Editing a minibinder against a KTSC domain-containing protein

The target is a KTSC domain-containing protein from Bacteroidota, and the binder is a 93-residue helical minibinder. All structures and binding effects here are computed predictions, not experimental findings.

Target sequence: MPSSVVSSYSYDGDTETLRITYVSGMVYDYKKVPLEVYQAMKATTSKGTFLNKYIKGNFEFERVEGSVRHALRPPGGPVRSG

Starting design: MIREFREALRLFRENPRNYREAIRMLRSLYRILRRERLLSPEIRELIGEIIDDIEDYARDGRPPPNFFAMLEMDIDQLIALIRIARRRRRRRQ

The two are predicted to dock like this:
């Protein structure tokens, strides 16, 4: 599927955890994802399709909860130090 | 309408022959969202993915091990995307 539903992704090789941030604002950690699988996802032009076919149903995942309550107040933009 | 879809999914989970009701509810939801000008590209793609996954399950007989957990994740994302679409529509008025 198109990557339009995935906002960003990151991978931690030490824990073999693939973190996906969806455009909905939801974040999921996929567990025990081998580096080779992550590298294959990076190499493909259809990352959303790869995620759907090869990762989403085949690896344990956890929803990452936490700072959603403050997601409406981005730290970005001009910062004035006073 | 999201409630009716969740109920249709429970029936599908209990008896896979009920998959047509779940798909029918998703297509009904699609038409309502389109009429209400809430059908973002992301929502359209997600609904299509859910329908494809349900049809593949009904045909294949060997779904991925986390199939129903994956569907619950998709429903949660769909709800979140609809909330975003409602906020965007409100700002245009």
């Amino acid at each position: 599927m198109p990557s339009s539903v995935v906002s960003s992704y990151s991978y931690d090789g030490d824990t073999e955890t693939l973190r996906i941030t969806y455009v909905s604002g939801m974040v999921y950690d996929y567990k025990k994802v081998p580096l080779e699988v992550y590298q294959a996802m990076k190499a493909t032009t259809s990352k959303g399709t790869f995620l759907n076919k090869y990762i989403k149903g085949n690896f344990e995942f956890e929803r990452v909860e936490g700072s959603v309550r403050h997601a409406l107040r981005p730290p970005g933009g001009p910062v004035r130090s006073g | 309408m999201i409630r009716e879809f969740r109920e249709a999914l429970r029936l599908f989970r209990e008896n896979p022959r009920n998959y047509r009701e779940a798909i029918r509810m998703l297509r009904s939801l699609y038409r309502i969202l389109r009429r209400e000008r809430l059908l973002s590209p992301e929502i359209r793609e997600l609904i299509g993915e859910i329908i494809d996954d349900i049809e593949d399950y009904a045909r294949d007989g060997r779904p991925p091990p986390n199939f129903f957990a994956m569907l619950e994740m998709d429903i949660d994302q769909l709800i979140a995307l609809i909330r975003i679409a409602r906020r965007r529509r409100r700002r245009r008025q």

The binder sits on the target through helices 3 and 4 and the loop between them. On helix 3, Glu42 rests against target Val23, while Glu45 and Glu49 hydrogen-bond to target Ser4 and Asn52, respectively. In the loop, Pro64 lies against target Gly57. On helix 4, Ala69 meets target Phe61, Met73 nestles among target Tyr28, Lys56 and Phe61, and that lysine also touches binder Met70 and forms a salt bridge with binder Asp74. Further along, Asp76 meets target Met26, Gln77 meets target Tyr22, and Leu81 and Ile84 cover target Ser24.

Each candidate is made by editing the best binder so far, called the reference, and is compared with it.

1. For the binder in complex with the target, p.Asp76Glu with p.Gln77Lys is predicted to be a strongly affinity-reducing change. The original residues lie against target Met26 and Tyr22, but the variant cannot be placed reliably. A longer acid or a new positive charge may fit poorly on this largely nonpolar patch. The starting design remains the reference.

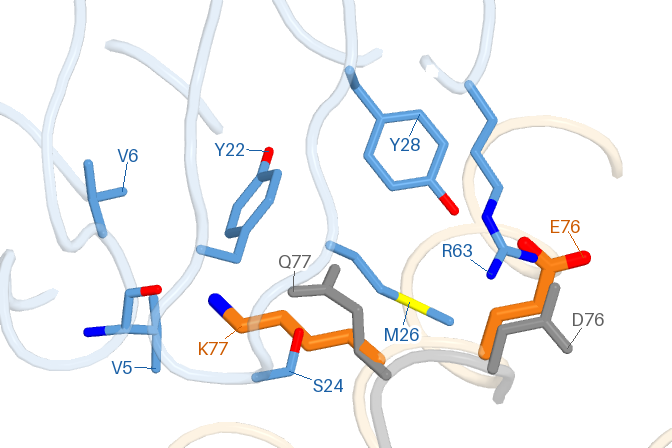
Edits p.Gln77Lys and p.Asp76Glu, overlaid on the earlier pose near target Tyr22, Ser24 and Met26, with old side chains gray, new ones orange and target residues blue. Dashes in these pictures mark polar contacts in a single prediction; some don't hold up in repeat predictions, and the text doesn't count them.

2. The short version for p.Asp56Glu with p.Phe68Tyr: likely no real change in predicted binding. Neither position keeps a consistent contact with the target before or after, which may be why these conservative swaps matter so little. Neither is kept.

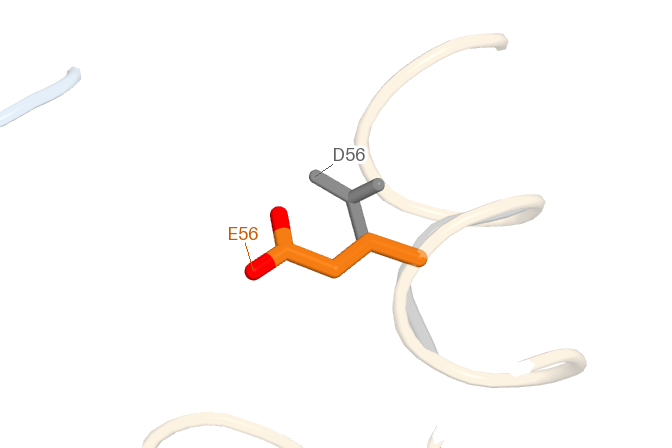
Edit p.Asp56Glu, with the old binder overlaid on the new pose and no target residue near enough to draw.

3. The interaction between the target and the p.Asp53Asn variant is predicted to benefit. Asp53 on helix 3 has no regular partner, whereas Asn53 hydrogen-bonds to target Asn52, plausibly because an amide can donate a bond as well as accept one. Nearby, binder Glu42 gains contact with target Ser4, Glu45 adds bonds to target Ser3 and the Ser4 backbone, and contacts with target Met1 and Pro2 disappear. This becomes the reference.

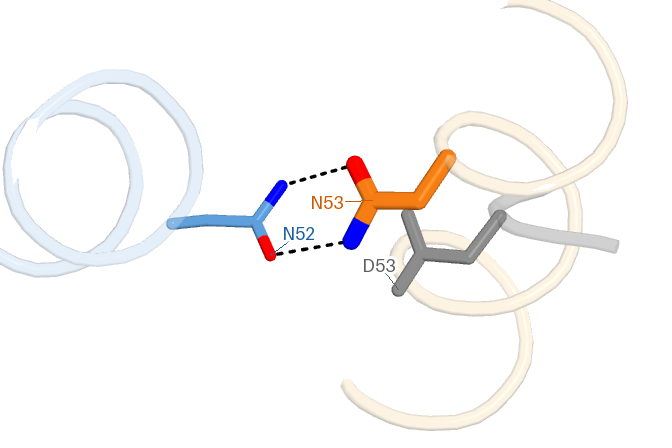
Edit p.Asp53Asn beside target Asn52.

4. Put simply, p.Leu46Gln, p.Pro64His and p.Met73Phe together are expected to make this binder stick much less tightly. In the reference, Leu46 grazes target Lys56, Pro64 meets target Gly57, and Met73 fits among target Tyr28, Tyr30, Lys56 and Phe61. A rigid ring may not fit where flexible methionine does, but without a dependable pose or separate edits, the cause stays open. All three are dropped.

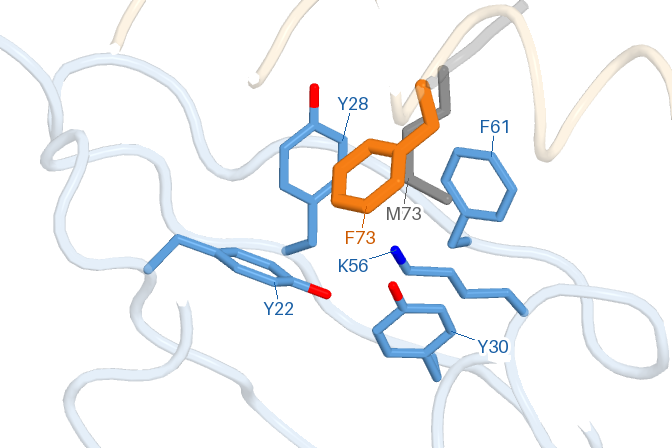
Edit p.Met73Phe among target Tyr28, Tyr30, Lys56 and Phe61.

5. In the modelled complex, the combination of p.Glu45Arg, p.Glu49Gly and p.Pro64Arg is roughly affinity-neutral. Arg64 reaches beyond proline's contact with target Gly57 to hydrogen-bond with the target backbone at Asn52 and Lys56. However, Arg45 keeps only the side-chain bond to target Ser4, and Gly49 loses most of the contact with target Asn52. Gains and losses may cancel, and the reference stands.

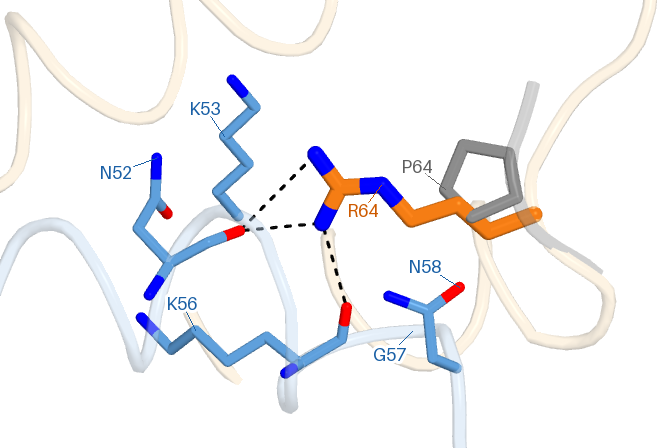
Edit p.Pro64Arg beside target Asn52, Lys53, Lys56, Gly57 and Asn58.

6. The short version for p.Asn53Met: much worse predicted binding. Methionine cannot replace the amide's hydrogen bond to target Asn52 and finds no lasting partner. Binder Glu45 also loses its bonds to target Ser3 and the Ser4 backbone, and Pro64 leaves target Gly57, although Met70 gains target Phe61. This single edit suggests that the polar amide matters, and Asn53 stays.

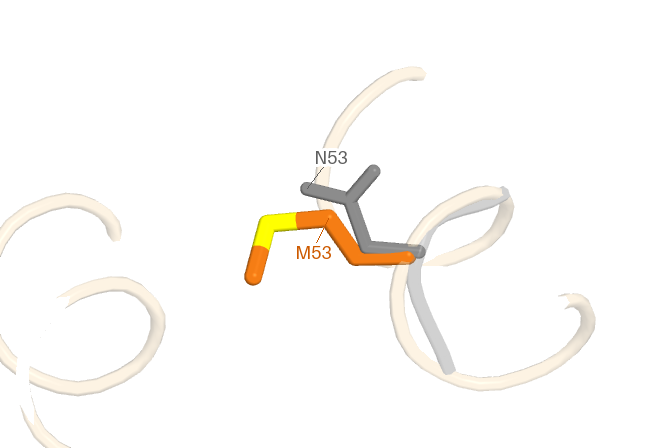
Edit p.Asn53Met, with the old binder overlaid on the new pose and no target residue within drawing range.

7. The interaction between the target and the variant carrying p.Leu46Gly and p.Glu49Arg is predicted to suffer badly. Arg49 still lies against target Asn52, but Gly46 gives up leucine's light touch on target Lys56, and binder Glu45 loses its bonds to target Ser3 and the Ser4 backbone. Glycine may loosen helix 3, and arginine may be repelled by target Lys56. Neither edit is kept.

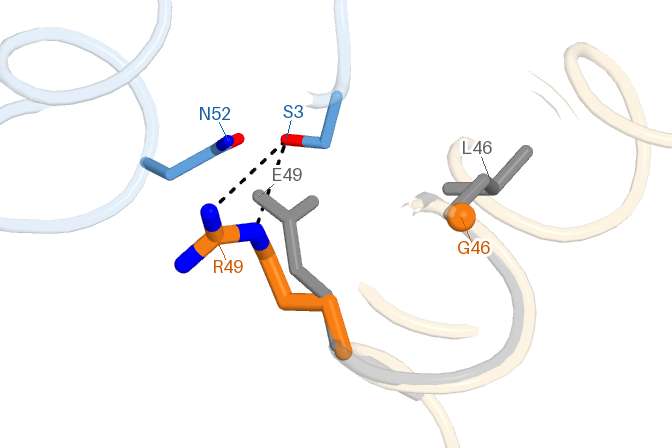
Edits p.Glu49Arg and p.Leu46Gly near target Ser3 and Asn52, with the old binder overlaid on the new pose.

8. Put simply, p.Glu42Val, p.Pro64Thr and p.Gln77Thr are predicted to make the binder hold on far less tightly. Beforehand, Glu42 touches target Ser4 and Val23, Pro64 touches target Gly57, and Gln77 lies across target Tyr22 and Met26 while hydrogen-bonding to Ser24. No trustworthy pose emerges afterward. Threonine may be too short to replace Gln77, and beta-branched residues generally suit helices poorly. The reference is unchanged.

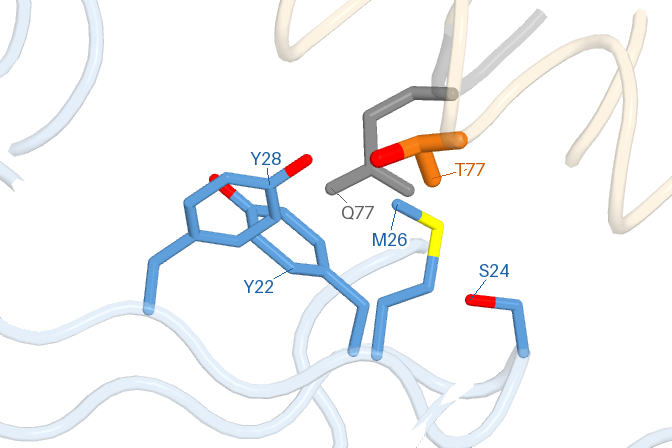
Edit p.Gln77Thr near target Tyr22, Ser24, Met26 and Tyr28.

9. For the binder on its target, p.Ala69Pro is computed to be an essentially affinity-neutral change. Both residues rest against target Phe61. Proline often disrupts helices, but this position lies near the start of helix 4, where its ring is probably easier to accommodate. The reference keeps alanine.

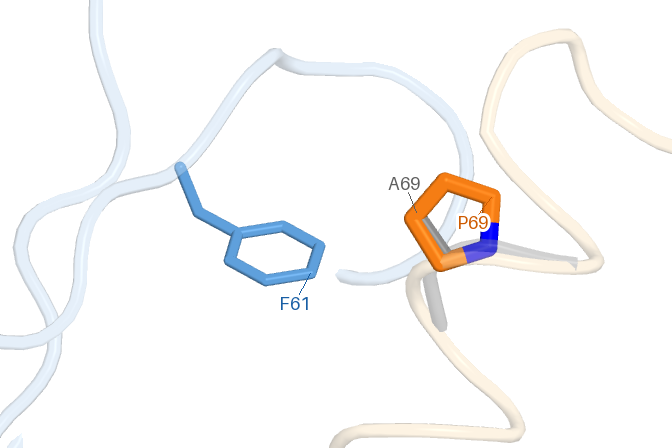
Edit p.Ala69Pro beside target Phe61.

10. The short version for p.Glu45Asn, p.Glu49Gln and p.Asp74Tyr: binding is expected to be far worse. These remove the acids that bond to target Ser3 and Ser4, touch target Asn52 and pair with target Lys56. Losing the salt bridge is a plausible cause, though the variant's placement is too uncertain to confirm it. The set is discarded.

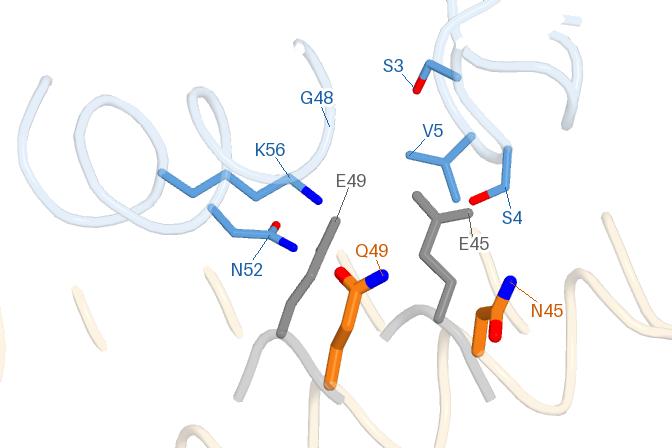
Edits p.Glu45Asn and p.Glu49Gln near target Ser3, Ser4, Asn52 and Lys56.

11. With p.Asn53Leu, p.Met73Trp and p.Asp76Met, the modelled interaction suffers heavily. Leucine cannot hydrogen-bond to target Asn52, tryptophan may crowd the site around target Tyr28 and Phe61, and Met76 replaces the acid beside target Met26. The variant has no convincing docked position, so the explanations rest on chemistry alone. None of these edits carries forward.

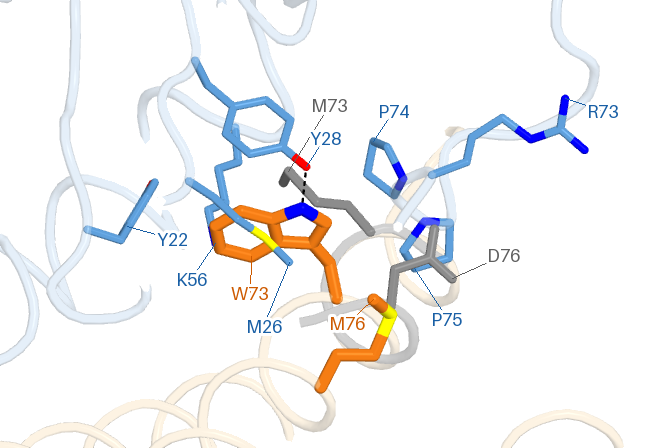
Edits p.Met73Trp and p.Asp76Met near target Tyr22, Met26, Tyr28 and Lys56.

12. Put simply, p.Glu36Arg with p.Glu45Tyr is predicted to make this binder stick more tightly. Tyr45 trades hydrogen bonds to target Ser3 and Ser4 for contact with nonpolar target Val5, and binder Glu42 leaves target Ser4. Position 36, on helix 2, has no persistent target contact either way. The ring's packing may help, as may the reduced negative charge. Both edits enter the reference.

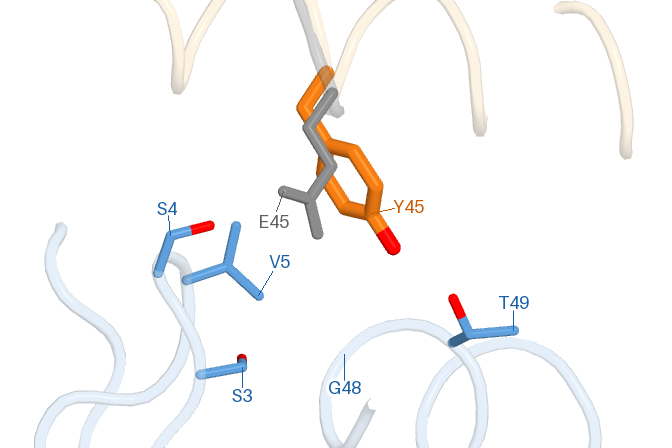
Edit p.Glu45Tyr near target Ser3, Ser4 and Val5.

13. In complex with the target, p.Asn66Trp, p.Met73Phe and p.Leu81Lys add up to a sharply affinity-reducing change in the prediction. In the reference, loop residue Asn66 shares a backbone hydrogen bond with target Gly57, Met73 occupies the target's aromatic patch, and Leu81 covers target Ser24. The new contacts cannot be read reliably. A ring at position 73 is again suspect, though it comes with other edits. The reference holds.

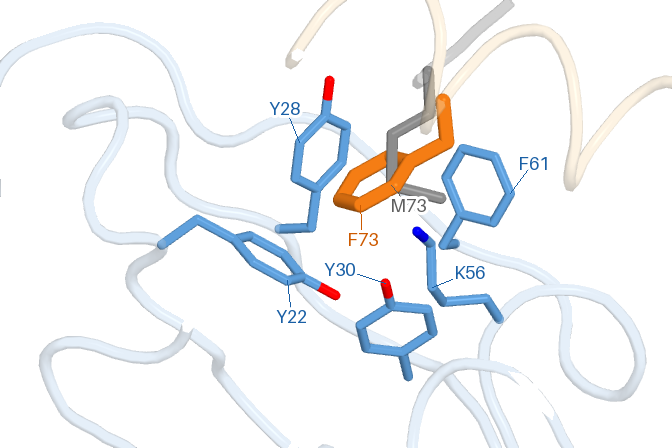
Edit p.Met73Phe, overlaid on the earlier pose among target Tyr28, Tyr30, Lys56 and Phe61.

14. The short version for p.Asp74Glu with p.Ala80Glu: better predicted binding. Glu74 preserves the salt bridge to target Lys56, while Glu80 keeps alanine's contact with target Met26 and extends to Ser24. Binder Glu49 now also pairs with target Lys56, and Leu81 gains target Val23. The longer side chains may let both helices settle better, though neither edit can take sole credit. Both are carried forward.

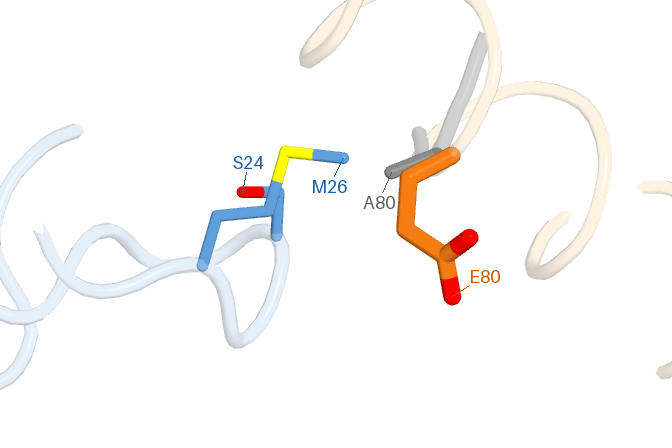
Edit p.Ala80Glu beside target Ser24 and Met26.

15. The interaction between the target and the variant with p.Tyr45Glu and p.Ala69Pro is expected to suffer. Glu45 recovers its hydrogen bonds to target Ser3 and Ser4 and still touches Val5, while Pro69 maintains the contact with target Phe61, so the contacts do not explain the loss. Proline's neutrality in candidate 9 points tentatively to position 45. The reference stays put.

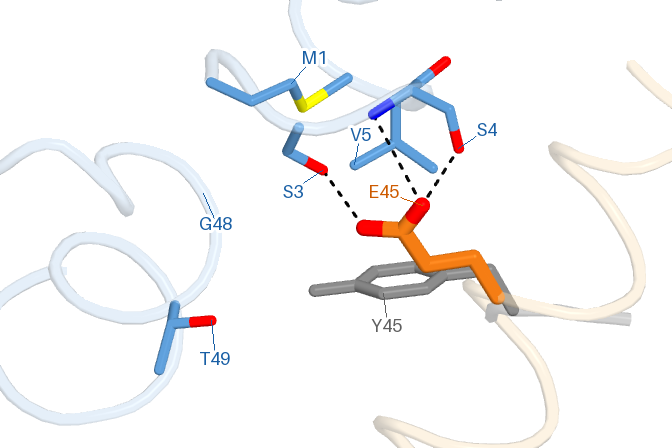
Edit p.Tyr45Glu near target Ser3, Ser4 and Val5.

16. Put simply, p.Glu42Ala, p.Glu49Asp and p.Pro64Lys make the modelled binder stick less tightly. Ala42 only skims target Val23, where glutamate rests against it, and the shorter Asp49 keeps target Asn52 but loses the salt bridge to Lys56. Lys64 adds hydrogen bonds to the target backbone at Asn52 and Lys56. The lost bridge may outweigh them, and the set is not adopted.

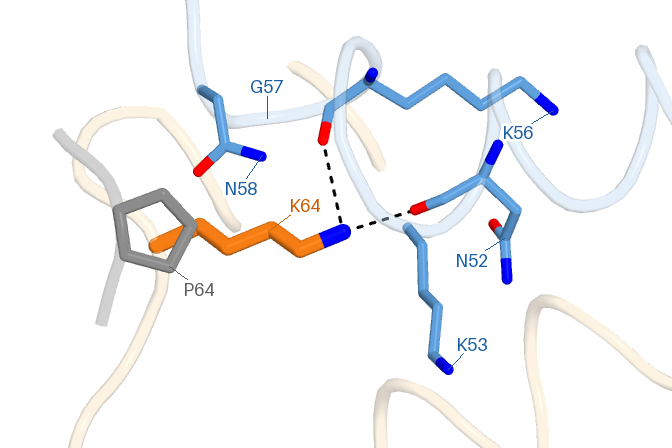
Edit p.Pro64Lys near target Asn52, Lys56, Gly57 and Asn58.

17. For the binder in complex with the target, p.Glu42Ala, p.Tyr45Glu and p.Ala69Pro are together predicted to be affinity-enhancing. Ala42 retains only a glancing contact with target Val23, Glu45 bonds to the side chain and backbone of target Ser4 while still touching Val5, and Pro69 stays on target Phe61. Only Ala42 separates this from candidate 15, so it makes the difference in this background. One inference is that glutamates at 42 and 45, a helical turn apart, repel each other. All three edits join the reference.

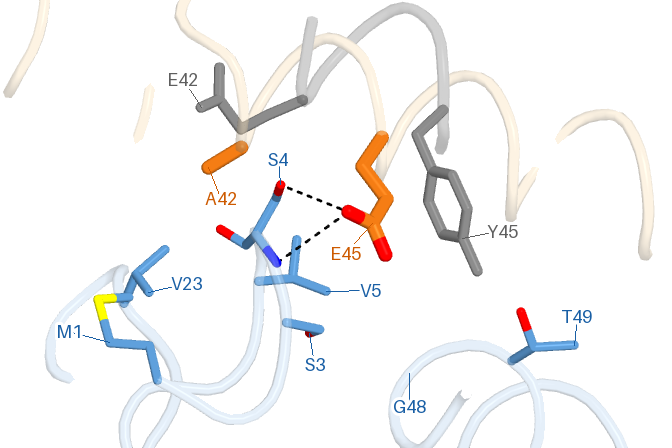
Edits p.Tyr45Glu and p.Glu42Ala near target Ser4, Val5 and Val23.

18. The short version for p.Ala42Glu, p.Glu49Lys and p.Ile84Leu: much weaker computed binding. Lys49 bonds to the backbone of target Gly48 but forfeits the salt bridge to Lys56. Leu84 trades target Ser24 for a faint touch on Val23, and binder Gln77 loses its bond to target Ser24. Glu42 regains fuller contact with target Ser4 and Val23, yet again puts an acid beside binder Glu45. Any of these could contribute, and none is kept.

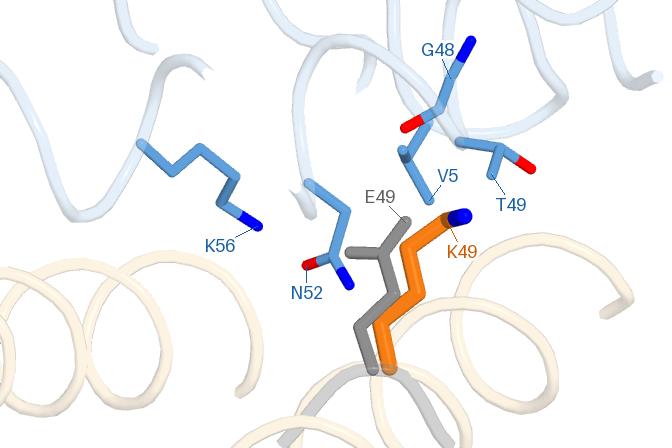
Edit p.Glu49Lys near target Gly48, Asn52 and Lys56.

19. The interaction between the target and the p.Arg91Leu variant is predicted to be largely unaffected. This position lies at the far end of helix 4, where neither side chain engages the target consistently. Arg91 stays.

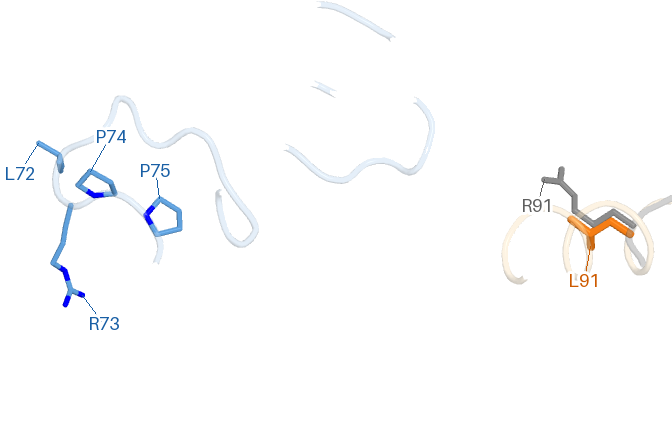
Edit p.Arg91Leu with target Leu72, Arg73, Pro74 and Pro75.

The best design overall is candidate 17, which has a confidently modelled interface and is predicted to bind far better than the start. It carries p.Glu36Arg, p.Glu42Ala, p.Asp53Asn, p.Ala69Pro, p.Asp74Glu and p.Ala80Glu, with position 45 back at its original glutamate.

Final design: MIREFREALRLFRENPRNYREAIRMLRSLYRILRRRRLLSPAIRELIGEIIDNIEDYARDGRPPPNFFPMLEMEIDQLIELIRIARRRRRRRQ

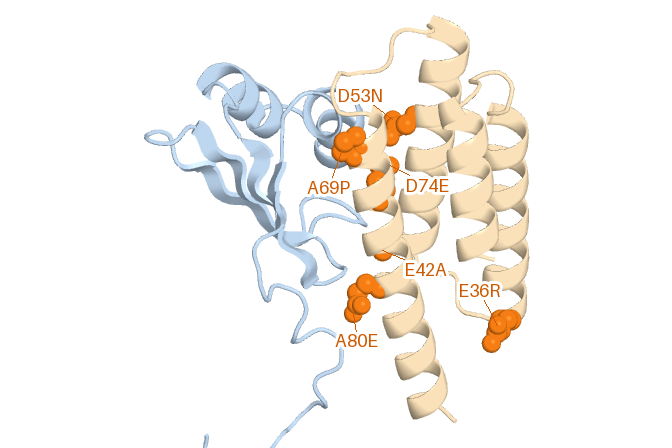
The whole final complex, with the target pale blue, the binder pale orange and side chains that differ from the start as orange spheres.

So what does this target want? On binder helix 3, the predictions favor an amide at 53 to hydrogen-bond with target Asn52, the preference best supported by single edits. They also favor acids around target Lys56, with glutamate at both binder positions 49 and 74. Near target Ser4 and Val5, the favored pairing is binder Glu45 with a small, uncharged Ala42.

On helix 4, the predictions favor flexible, nonpolar Met73 against target Tyr28 and Phe61, supported by Met70 and by alanine or proline at 69. Binder Asp76, Gln77, Glu80, Leu81 and Ile84 cover the target stretch from Tyr22 to Met26, with the glutamine's amide bonding to Ser24. In the loop, binder Pro64 and Asn66 hold target Gly57.

The clearest thing to avoid, according to the predictions, is methionine in place of Asn53. They also disfavor combinations that put a ring at 73, replace Gln77, remove the acid at 74 or place a positive charge at 49, although none of those edits is tested alone.